Side-chain changes in a minibinder against a Dorea Spo0A domain protein

The target is the sporulation initiation factor Spo0A C-terminal domain-containing protein from Dorea.

Target sequence: MENATLQVLSKCNITPKYKGYTYLPVAVRLADQYMREPLCIMADIYPVIGQIYDESPRKVERAIRKVVEVGWQNNREYMVEIMGFGAKKCPGSAQFIDALVYYINWKMTHTSQQECRGILETQQ

Starting binder sequence: NLTKKQKEKELDAVEKSAVAIKKEGDKVIASGKFASKEDKKETKEDFDRVYAENQHTYRKLRAA

Here is the predicted structure of the unmutated complex.
């Protein structure tokens, strides 16, 4: 989960210069864990990250939001692929975390097909 | 608000995060996809700094 999230960030040309680089993989893993339980994802995730890294939940959310915004600027087409069809503007941090959980789980299930069809060069 | 079991999980998560960051950083640096030599150097320094920060976070959590 965390390695896959970092690979997504690398595709968006996002480096550890942004504090959210460290926070987002933890957020995605926690969100994946909570999807098996009926919990309020955002109220439960940001405070936990803040406890780990000695940071306020508001600042954690802000740092993740910045990474999402940078990703939208750097590789909008890839961010739209992650969000799914109909993504017309930069998503919120919570929205993106949920989408990433789904996207990474789907990718891991379909690894034998390498990636989404139509991205691969093999048809030329 | 961490219980004893939660503390163990968070320590494991920070350790795994540090390993993942190191692995991805080595891969990114090896790729050679940088606008300049300066950009590559800055990126490597950022990866090294965050790895060190995760090690510090680990020690801090363990001591608490």
């Amino acid at each position: 989960m965390e390695n896959a999230t970092l690979q997504v960030l690398s595709k968006c040309n996002i480096t550890p210069k942004y504090k959210g680089y460290t926070y987002l993989p933890v957020a995605v893993r926690l969100a994946d864990q909570y999807m098996r339980e009926p919990l309020c994802i955002m109220a439960d995730i940001y405070p936990v990250i803040g406890q780990i890294y000695d940071e306020s939940p508001r600042k954690v959310e802000r740092a993740i939001r910045k990474v999402v915004e940078v990703g939208w600027q750097n590789n909008r087409e890839y961010m739209v692929e992650i969000m799914g069809f109909g993504a017309k503007k930069c998503p919120g941090s919570a929205q993106f975390i949920d989408a990433l959980v789904y996207y990474i789980n789907w990718k891991m299930t379909h690894t034998s097909q390498q990636e989404c069809r139509g991205i691969l060069e093999t048809q030329q | 608000n961490l219980t004893k079991k939660q503390k163990e999980k968070e320590l494991d998560a920070v350790e795994k995060s540090a390993v993942a960051i190191k692995k991805e950083g080595d891969k990114v640096i090896a790729s050679g996809k940088f606008a300049s030599k300066e950009d590559k150097k800055e990126t490597k320094e950022d990866f090294d700094r965050v790895y060190a920060e995760n090690q510090h976070t680990y020690r801090k959590l363990r001591a608490a």

All structures and binding outcomes here are computed, not measured.

1. Predicted affinity after E24K stands far below that of the starting design, which remains the incumbent. In the binder's first helix, E24 rests against target L6 and Q7 and hydrogen-bonds to target S10. The lysine variant cannot be placed reliably on the target. Reversing the charge and trading a hydrogen-bond acceptor for a donor may both suit this patch poorly.

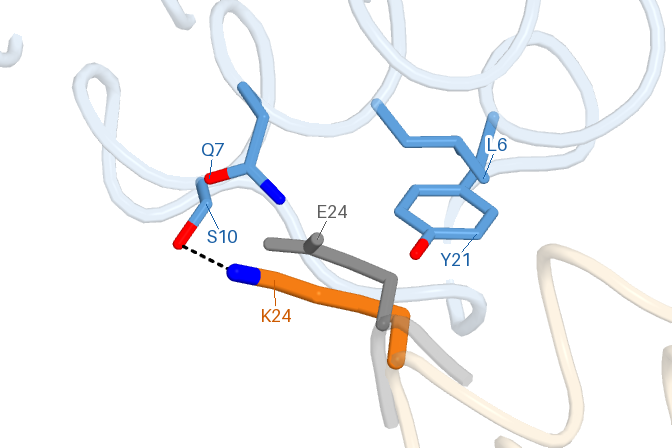
E24K near target L6, Q7, S10 and Y21, with the old side chain in gray, the new one in orange and target residues in blue. Here and below, any dashes link polar atoms that lie close in one sampled model; a bond that most other predictions lack is treated as absent in the text.

2. The computed binding outcome for A20V with T57V, relative to the incumbent, is a large loss. Binder A20 in the first helix meets target N3, while T57 in the second meets target I52 and Y53. Valine adds bulk at one site and removes a hydroxyl at the other. No dependable bound arrangement emerges, and neither change can be blamed alone. Both are dropped.

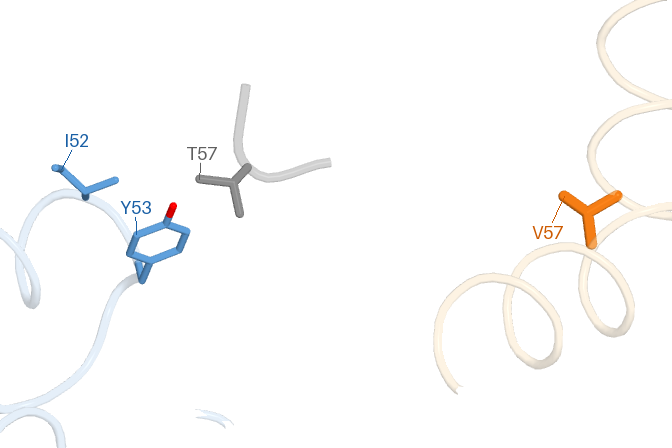
T57V beside target I52 and Y53, with the variant laid onto the earlier design's pose.

3. With E10D, the modelled complex seems about as tightly bound, and the incumbent stays. Binder E10 in the first helix lies against target V48 and I52, whereas the shorter aspartate reaches only I52. Either residue puts a carboxylate beside hydrophobic side chains, which may explain the tie. Binder E24 also loses its contact with target Q7 and its hydrogen bond to S10, at no evident cost.

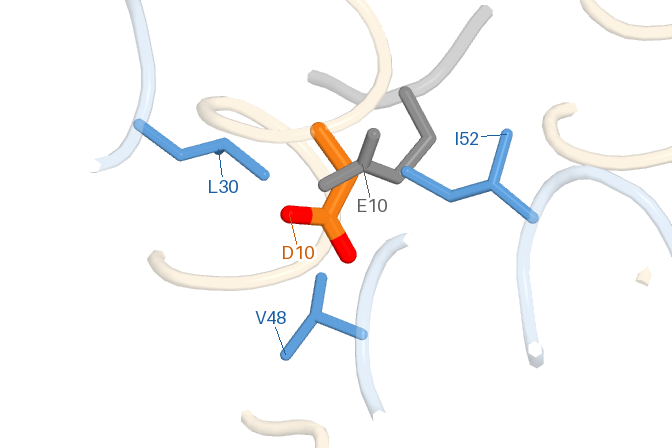
E10D with target L30, V48 and I52.

4. K9R is predicted to enhance affinity, and this variant becomes the incumbent. Binder K9, in the first helix, has no consistent partner, but arginine lies against target Q33 and forms a salt bridge with E37. Its broad guanidinium group probably engages the carboxylate more readily than lysine's amine does. Binder A13 and N54 also gain packing against target L30 and Y53, respectively.

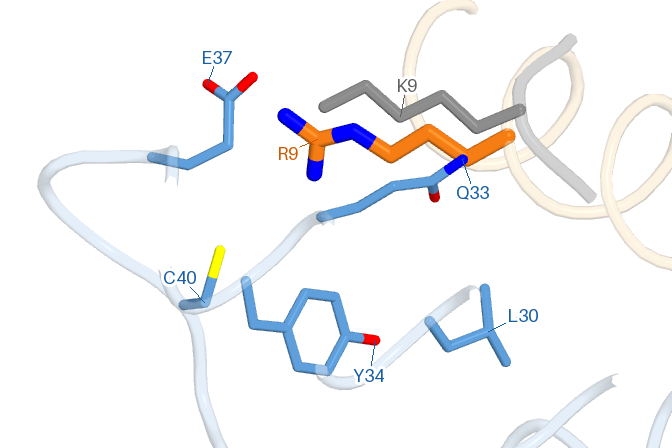
K9R near target Q33, Y34 and E37, with the old binder laid onto the new pose.

5. The variant carrying E15M and I21K shows much poorer predicted binding and is set aside. Both positions are in the binder's first helix, where E15 makes no lasting target contact and I21 touches target L6. The variant has no trustworthy docked position. Placing a charge against leucine is a plausible cause, although the paired changes leave that unproven.

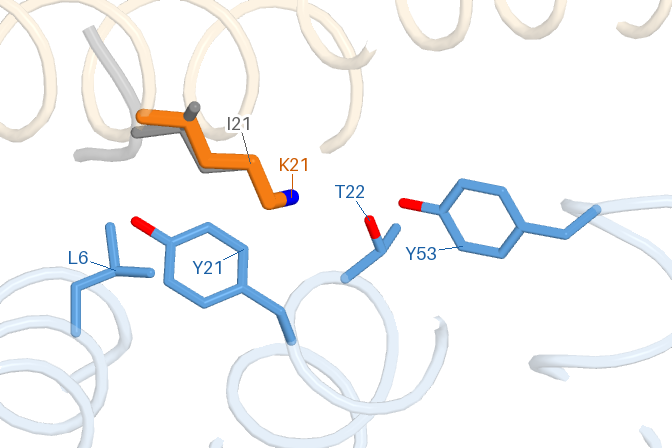
I21K among target L6, Y21, T22 and Y53.

6. Expected affinity after I21M and K27I stands roughly level with that of the incumbent, so neither is kept. Methionine preserves the contact with target L6 and extends to Y21 and T22. Further along the first helix, binder K27 only grazes target Q7, and isoleucine finds no steady partner. Hydrogen bonds from binder D12 to target Q33 and binder N54 to target Y53 disappear, as does binder A13's contact with target L30, perhaps offsetting the added packing.

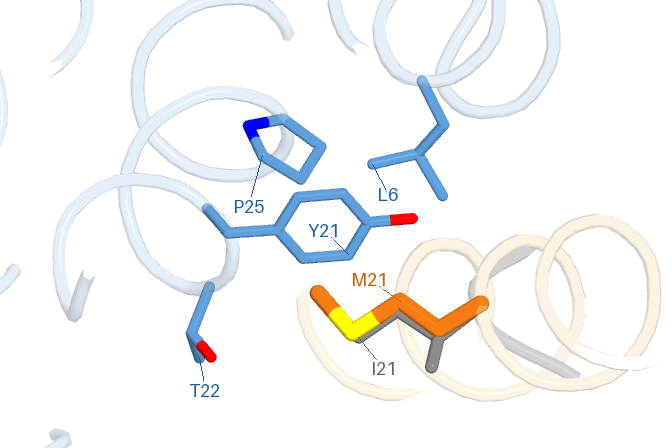
I21M with target L6, Y21, T22 and P25.

7. For S17K, the predicted outcome against the incumbent is a heavy loss, and serine stays. Binder S17 sits midway along the first helix, lightly brushing target E2, T22, P25 and V26. With lysine, no binding geometry is predicted with confidence. The partly hydrophobic surface around target P25 and V26 may be a costly place to bury a charge.

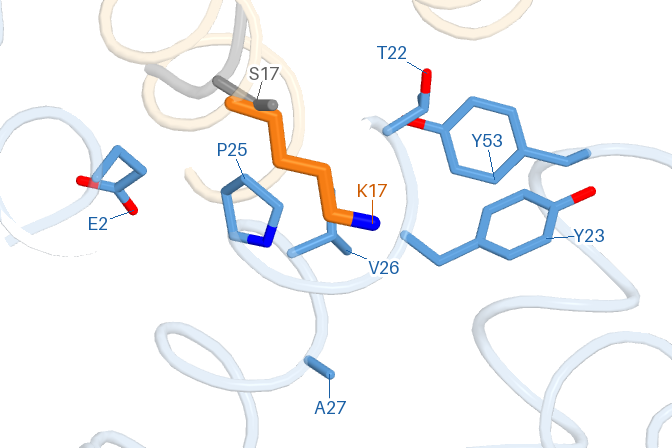
S17K near target E2, T22, P25 and V26, with the variant laid onto the earlier design's pose.

8. With R9Q and E24P, the modelled complex seems far more loosely bound, and both changes are discarded. The variant's placement is too uncertain to reveal contacts. Glutamine cannot reproduce the salt bridge from binder R9 to target E37. Proline removes the group that bonds to target S10 and may distort the binder's first helix, since it lacks a backbone amide hydrogen. Either change could contribute.

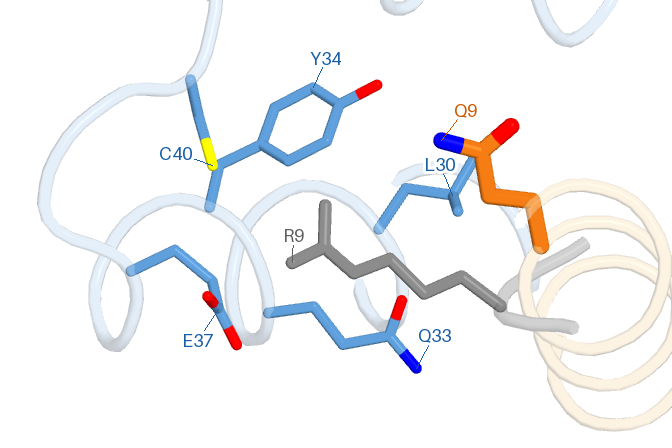
R9Q near target Q33, Y34 and E37, with the variant superimposed on the earlier design's pose.

9. K27N is computed to be about neutral for affinity and is not retained. The binder's lysine only skims target Q7, so there is probably little to lose when asparagine makes no stable contact. Elsewhere, binder V50 gains target T22, while binder D12, A13 and V14 lose interactions with target Q33, L30 and I52, respectively.

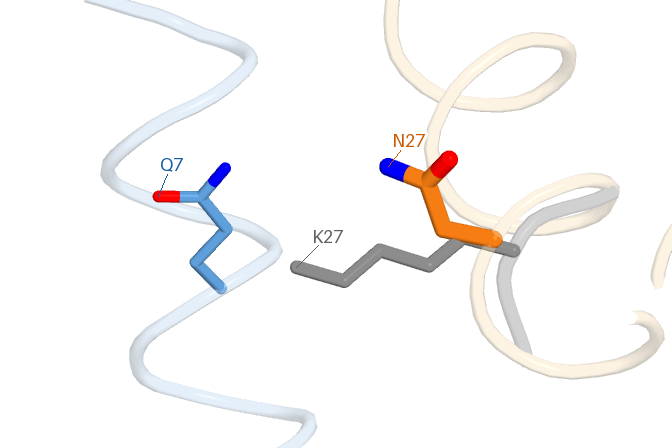
K27N beside target Q7.

10. The E10A variant shows better predicted binding and becomes the incumbent, with R9 carried along. Alanine keeps the contact with target I52 and gives up V48. Binder L2 now settles against target V48 and makes a backbone hydrogen bond to Q51, while binder A13 gains target V26. Since aspartate brings no benefit here, removing the charge from this hydrophobic patch may matter more than modest shortening. The gain comes despite lost interactions of binder I21, E24 and V50 with target L6, S10 and P16, respectively.

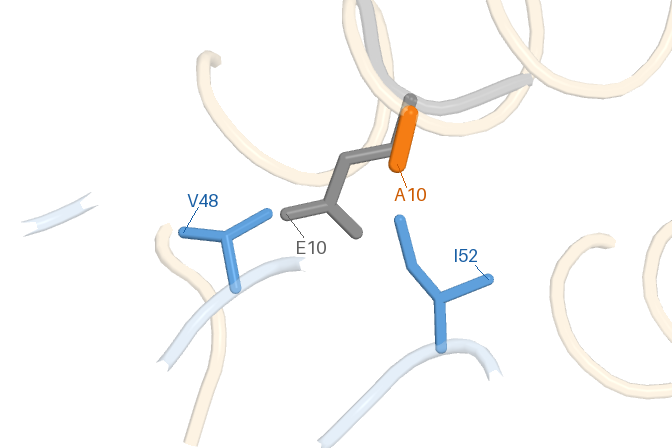
E10A with target V48 and I52.

11. Modelled affinity after E42R is about level with that of the incumbent, which stays. Binder E42, in the second helix, forms a salt bridge with K17 in a target loop, and arginine has no regular partner. Salt bridges near solvent often contribute little because water competes for both charges, which may be the case here.

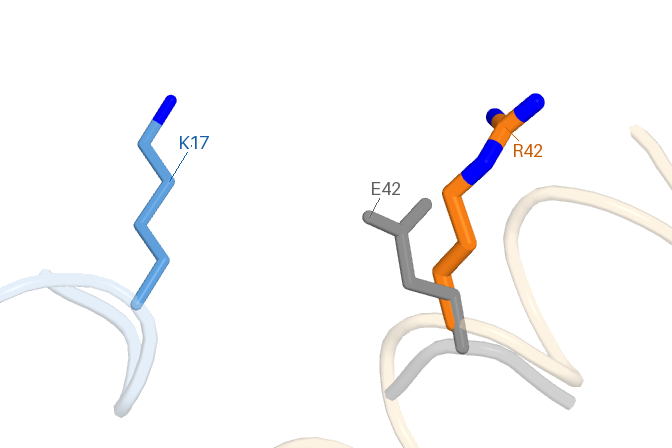
E42R beside target K17.

12. Compared with the incumbent, D46S is a wash in predicted binding and is not adopted. At this position in the binder's second helix, aspartate and serine both touch target P16, suggesting that the carboxylate is dispensable. Binder R49 loses its hydrogen bond to the backbone of that proline, while binder V50 gains packing against it.

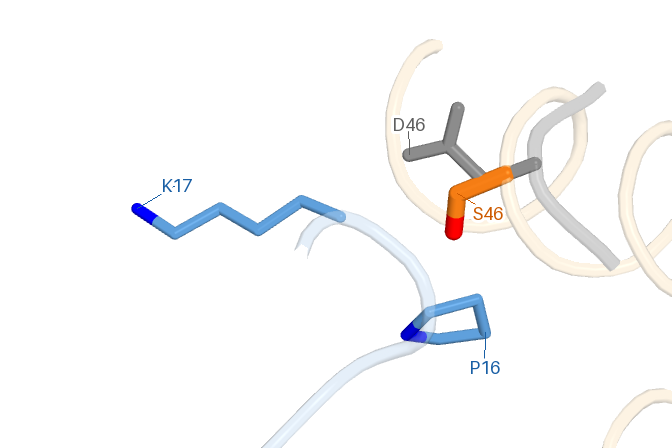
D46S with target P16 and K17.

13. With L2V, the computed complex seems much more loosely bound, so leucine stays. From the binder's N-terminal loop, L2 lies against target V48 and Q51 and makes a backbone hydrogen bond to Q51. Valine sustains none of this, and renewed contact between binder V50 and target P16 does not compensate. Hydrophobicity alone appears insufficient, as the shorter, beta-branched side chain probably lacks the reach.

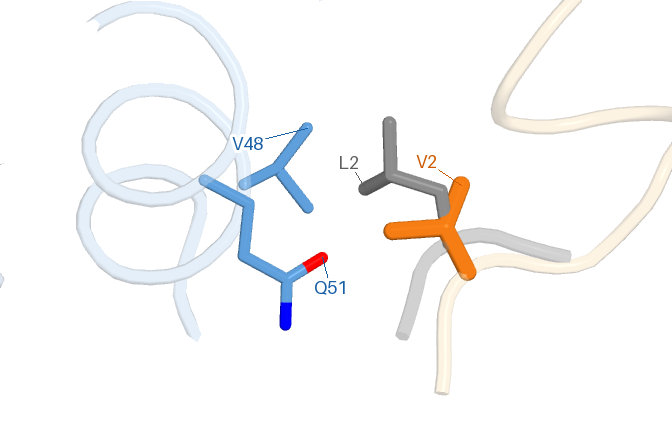
L2V with target V48 and Q51.

14. The prediction for N54S is roughly affinity-neutral, leaving the incumbent in place. Binder N54, in the second helix, both touches and hydrogen-bonds to target Y53, whereas serine merely brushes target T22. Binder E53 also loses target Y53, and binder V50 gains target P16. The hydrogen bond may be worth little more than the bonds to water that it replaces.

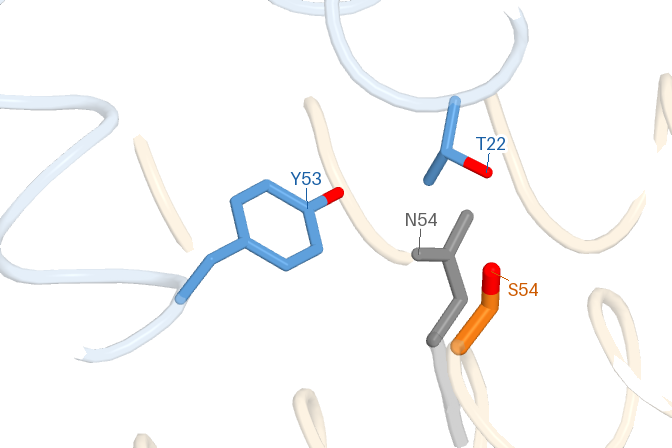
N54S with target T22 and Y53.

15. The K16N variant shows essentially unchanged predicted binding and is not carried forward. Binder K16, in the first helix, contacts target E2 and R29, bringing its positive charge close to the arginine's. Asparagine keeps only E2. Removing the charge may relieve repulsion from R29 while sacrificing attraction to E2. Other shifts run both ways: binder I21 regains target L6, for example, while binder A13 loses target V26.

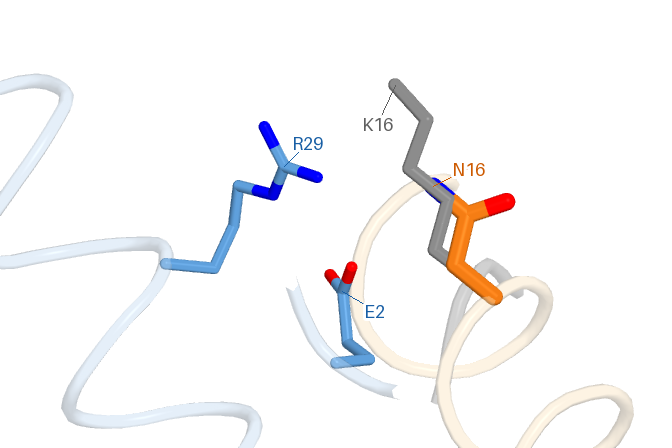
K16N with target E2 and R29.

16. Predicted affinity after L2S falls far below that of the incumbent, and the change is dropped. Serine holds neither target V48 nor Q51. Binder E24 also loses a hydrogen bond to target Q7, and binder E53 loses target Y53. Together with the valine result, this suggests that the binder's loop needs a hydrophobic side chain long enough to anchor it.

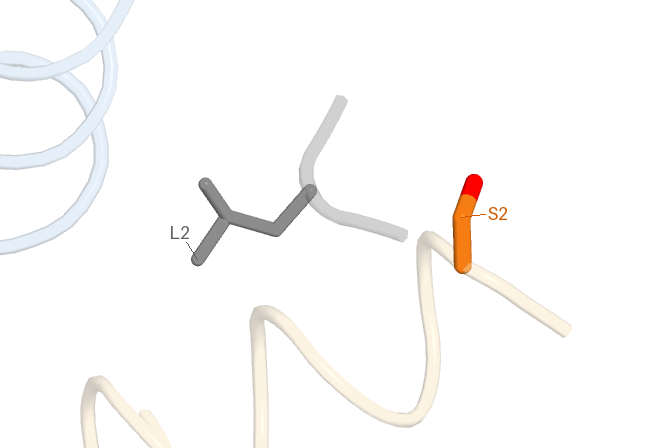
L2S, with the old binder laid onto the new pose and no target residue near enough to be drawn.

17. The modelled outcome for S17Y is a near tie with the incumbent, so serine remains. Where serine makes only glancing contact, tyrosine lies against target T22, P25 and V26 and hydrogen-bonds to T22 and the backbone of Y21. Losses elsewhere may cancel these additions, including binder L2's backbone bond to target Q51 and binder A13's contact with target V26. Tolerance of so large a ring suggests that lysine's difficulty in round 7 lies in its charge more than its size.

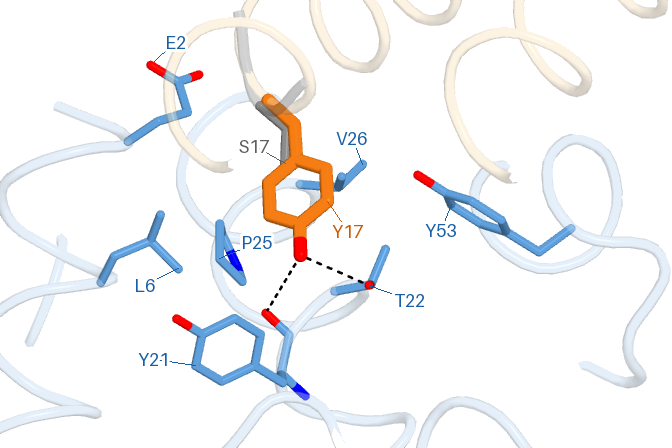
S17Y among target Y21, T22, P25 and V26.

18. With K27R and T57A, the predicted complex seems more tightly bound, and this variant becomes the incumbent. Arginine hydrogen-bonds to target S10, whereas lysine scarcely reaches Q7. Alanine keeps threonine's contacts with target I52 and Y53 and generally favors a helix more. Binder K60 gains hydrogen bonds to the backbone of target Q51 and I52, and binder E53 trades packing against target Y53 for a hydrogen bond to T22. Binder L2 loses its backbone bond to target Q51, and binder K16 its packing against target R29. Neither change is tested alone, so the credit cannot be divided.

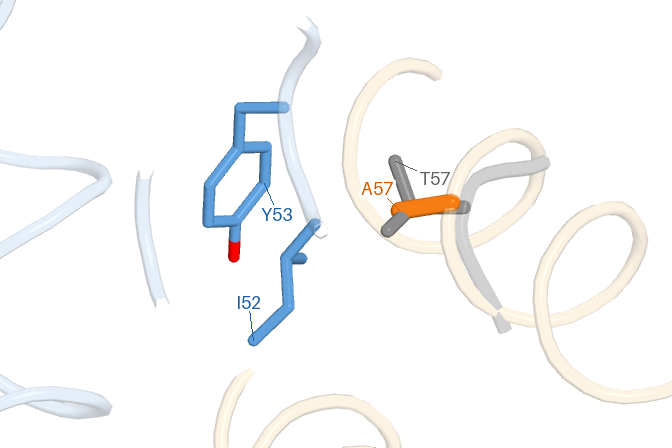
T57A with target I52 and Y53.

The best design overall carries K9R, E10A, K27R and T57A. It has a confidently modelled interface and is predicted to bind far better than the starting design.

Final binder sequence: NLTKKQKERALDAVEKSAVAIKKEGDRVIASGKFASKEDKKETKEDFDRVYAENQHAYRKLRAA

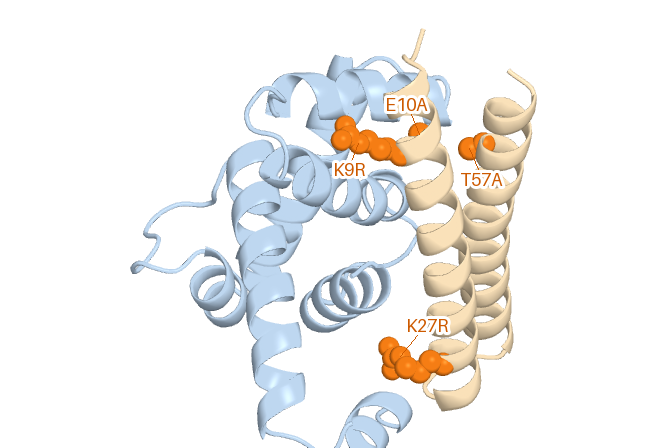
The whole final complex, with the target in pale blue, the binder in pale orange and the side chains that differ from the start as orange spheres.

The predictions favor a binder that covers the target's hydrophobic V48 and I52 with nonpolar side chains of suitable length: leucine at binder position 2 and alanine at 10, accompanied in the final model by V14, A57 and L61. They also favor arginine at binder position 9, where it pairs with target E37. Toward target L6, Q7 and S10, they support keeping glutamate at binder position 24. Arginine at 27 is favored in combination with alanine at 57, and, on less direct evidence, so are the original alanine at 20 and a hydrophobic residue at 21.

Binder positions 16, 42, 46 and 54 each tolerate the replacement tried, and 17 accepts serine or tyrosine, so a visible contact does not always add predicted affinity. The predictions argue against shortening binder L2 and against lysine at 17 or 24. They also disfavor the pairs A20V with T57V, E15M with I21K, and R9Q with E24P, without establishing which member of each does the harm.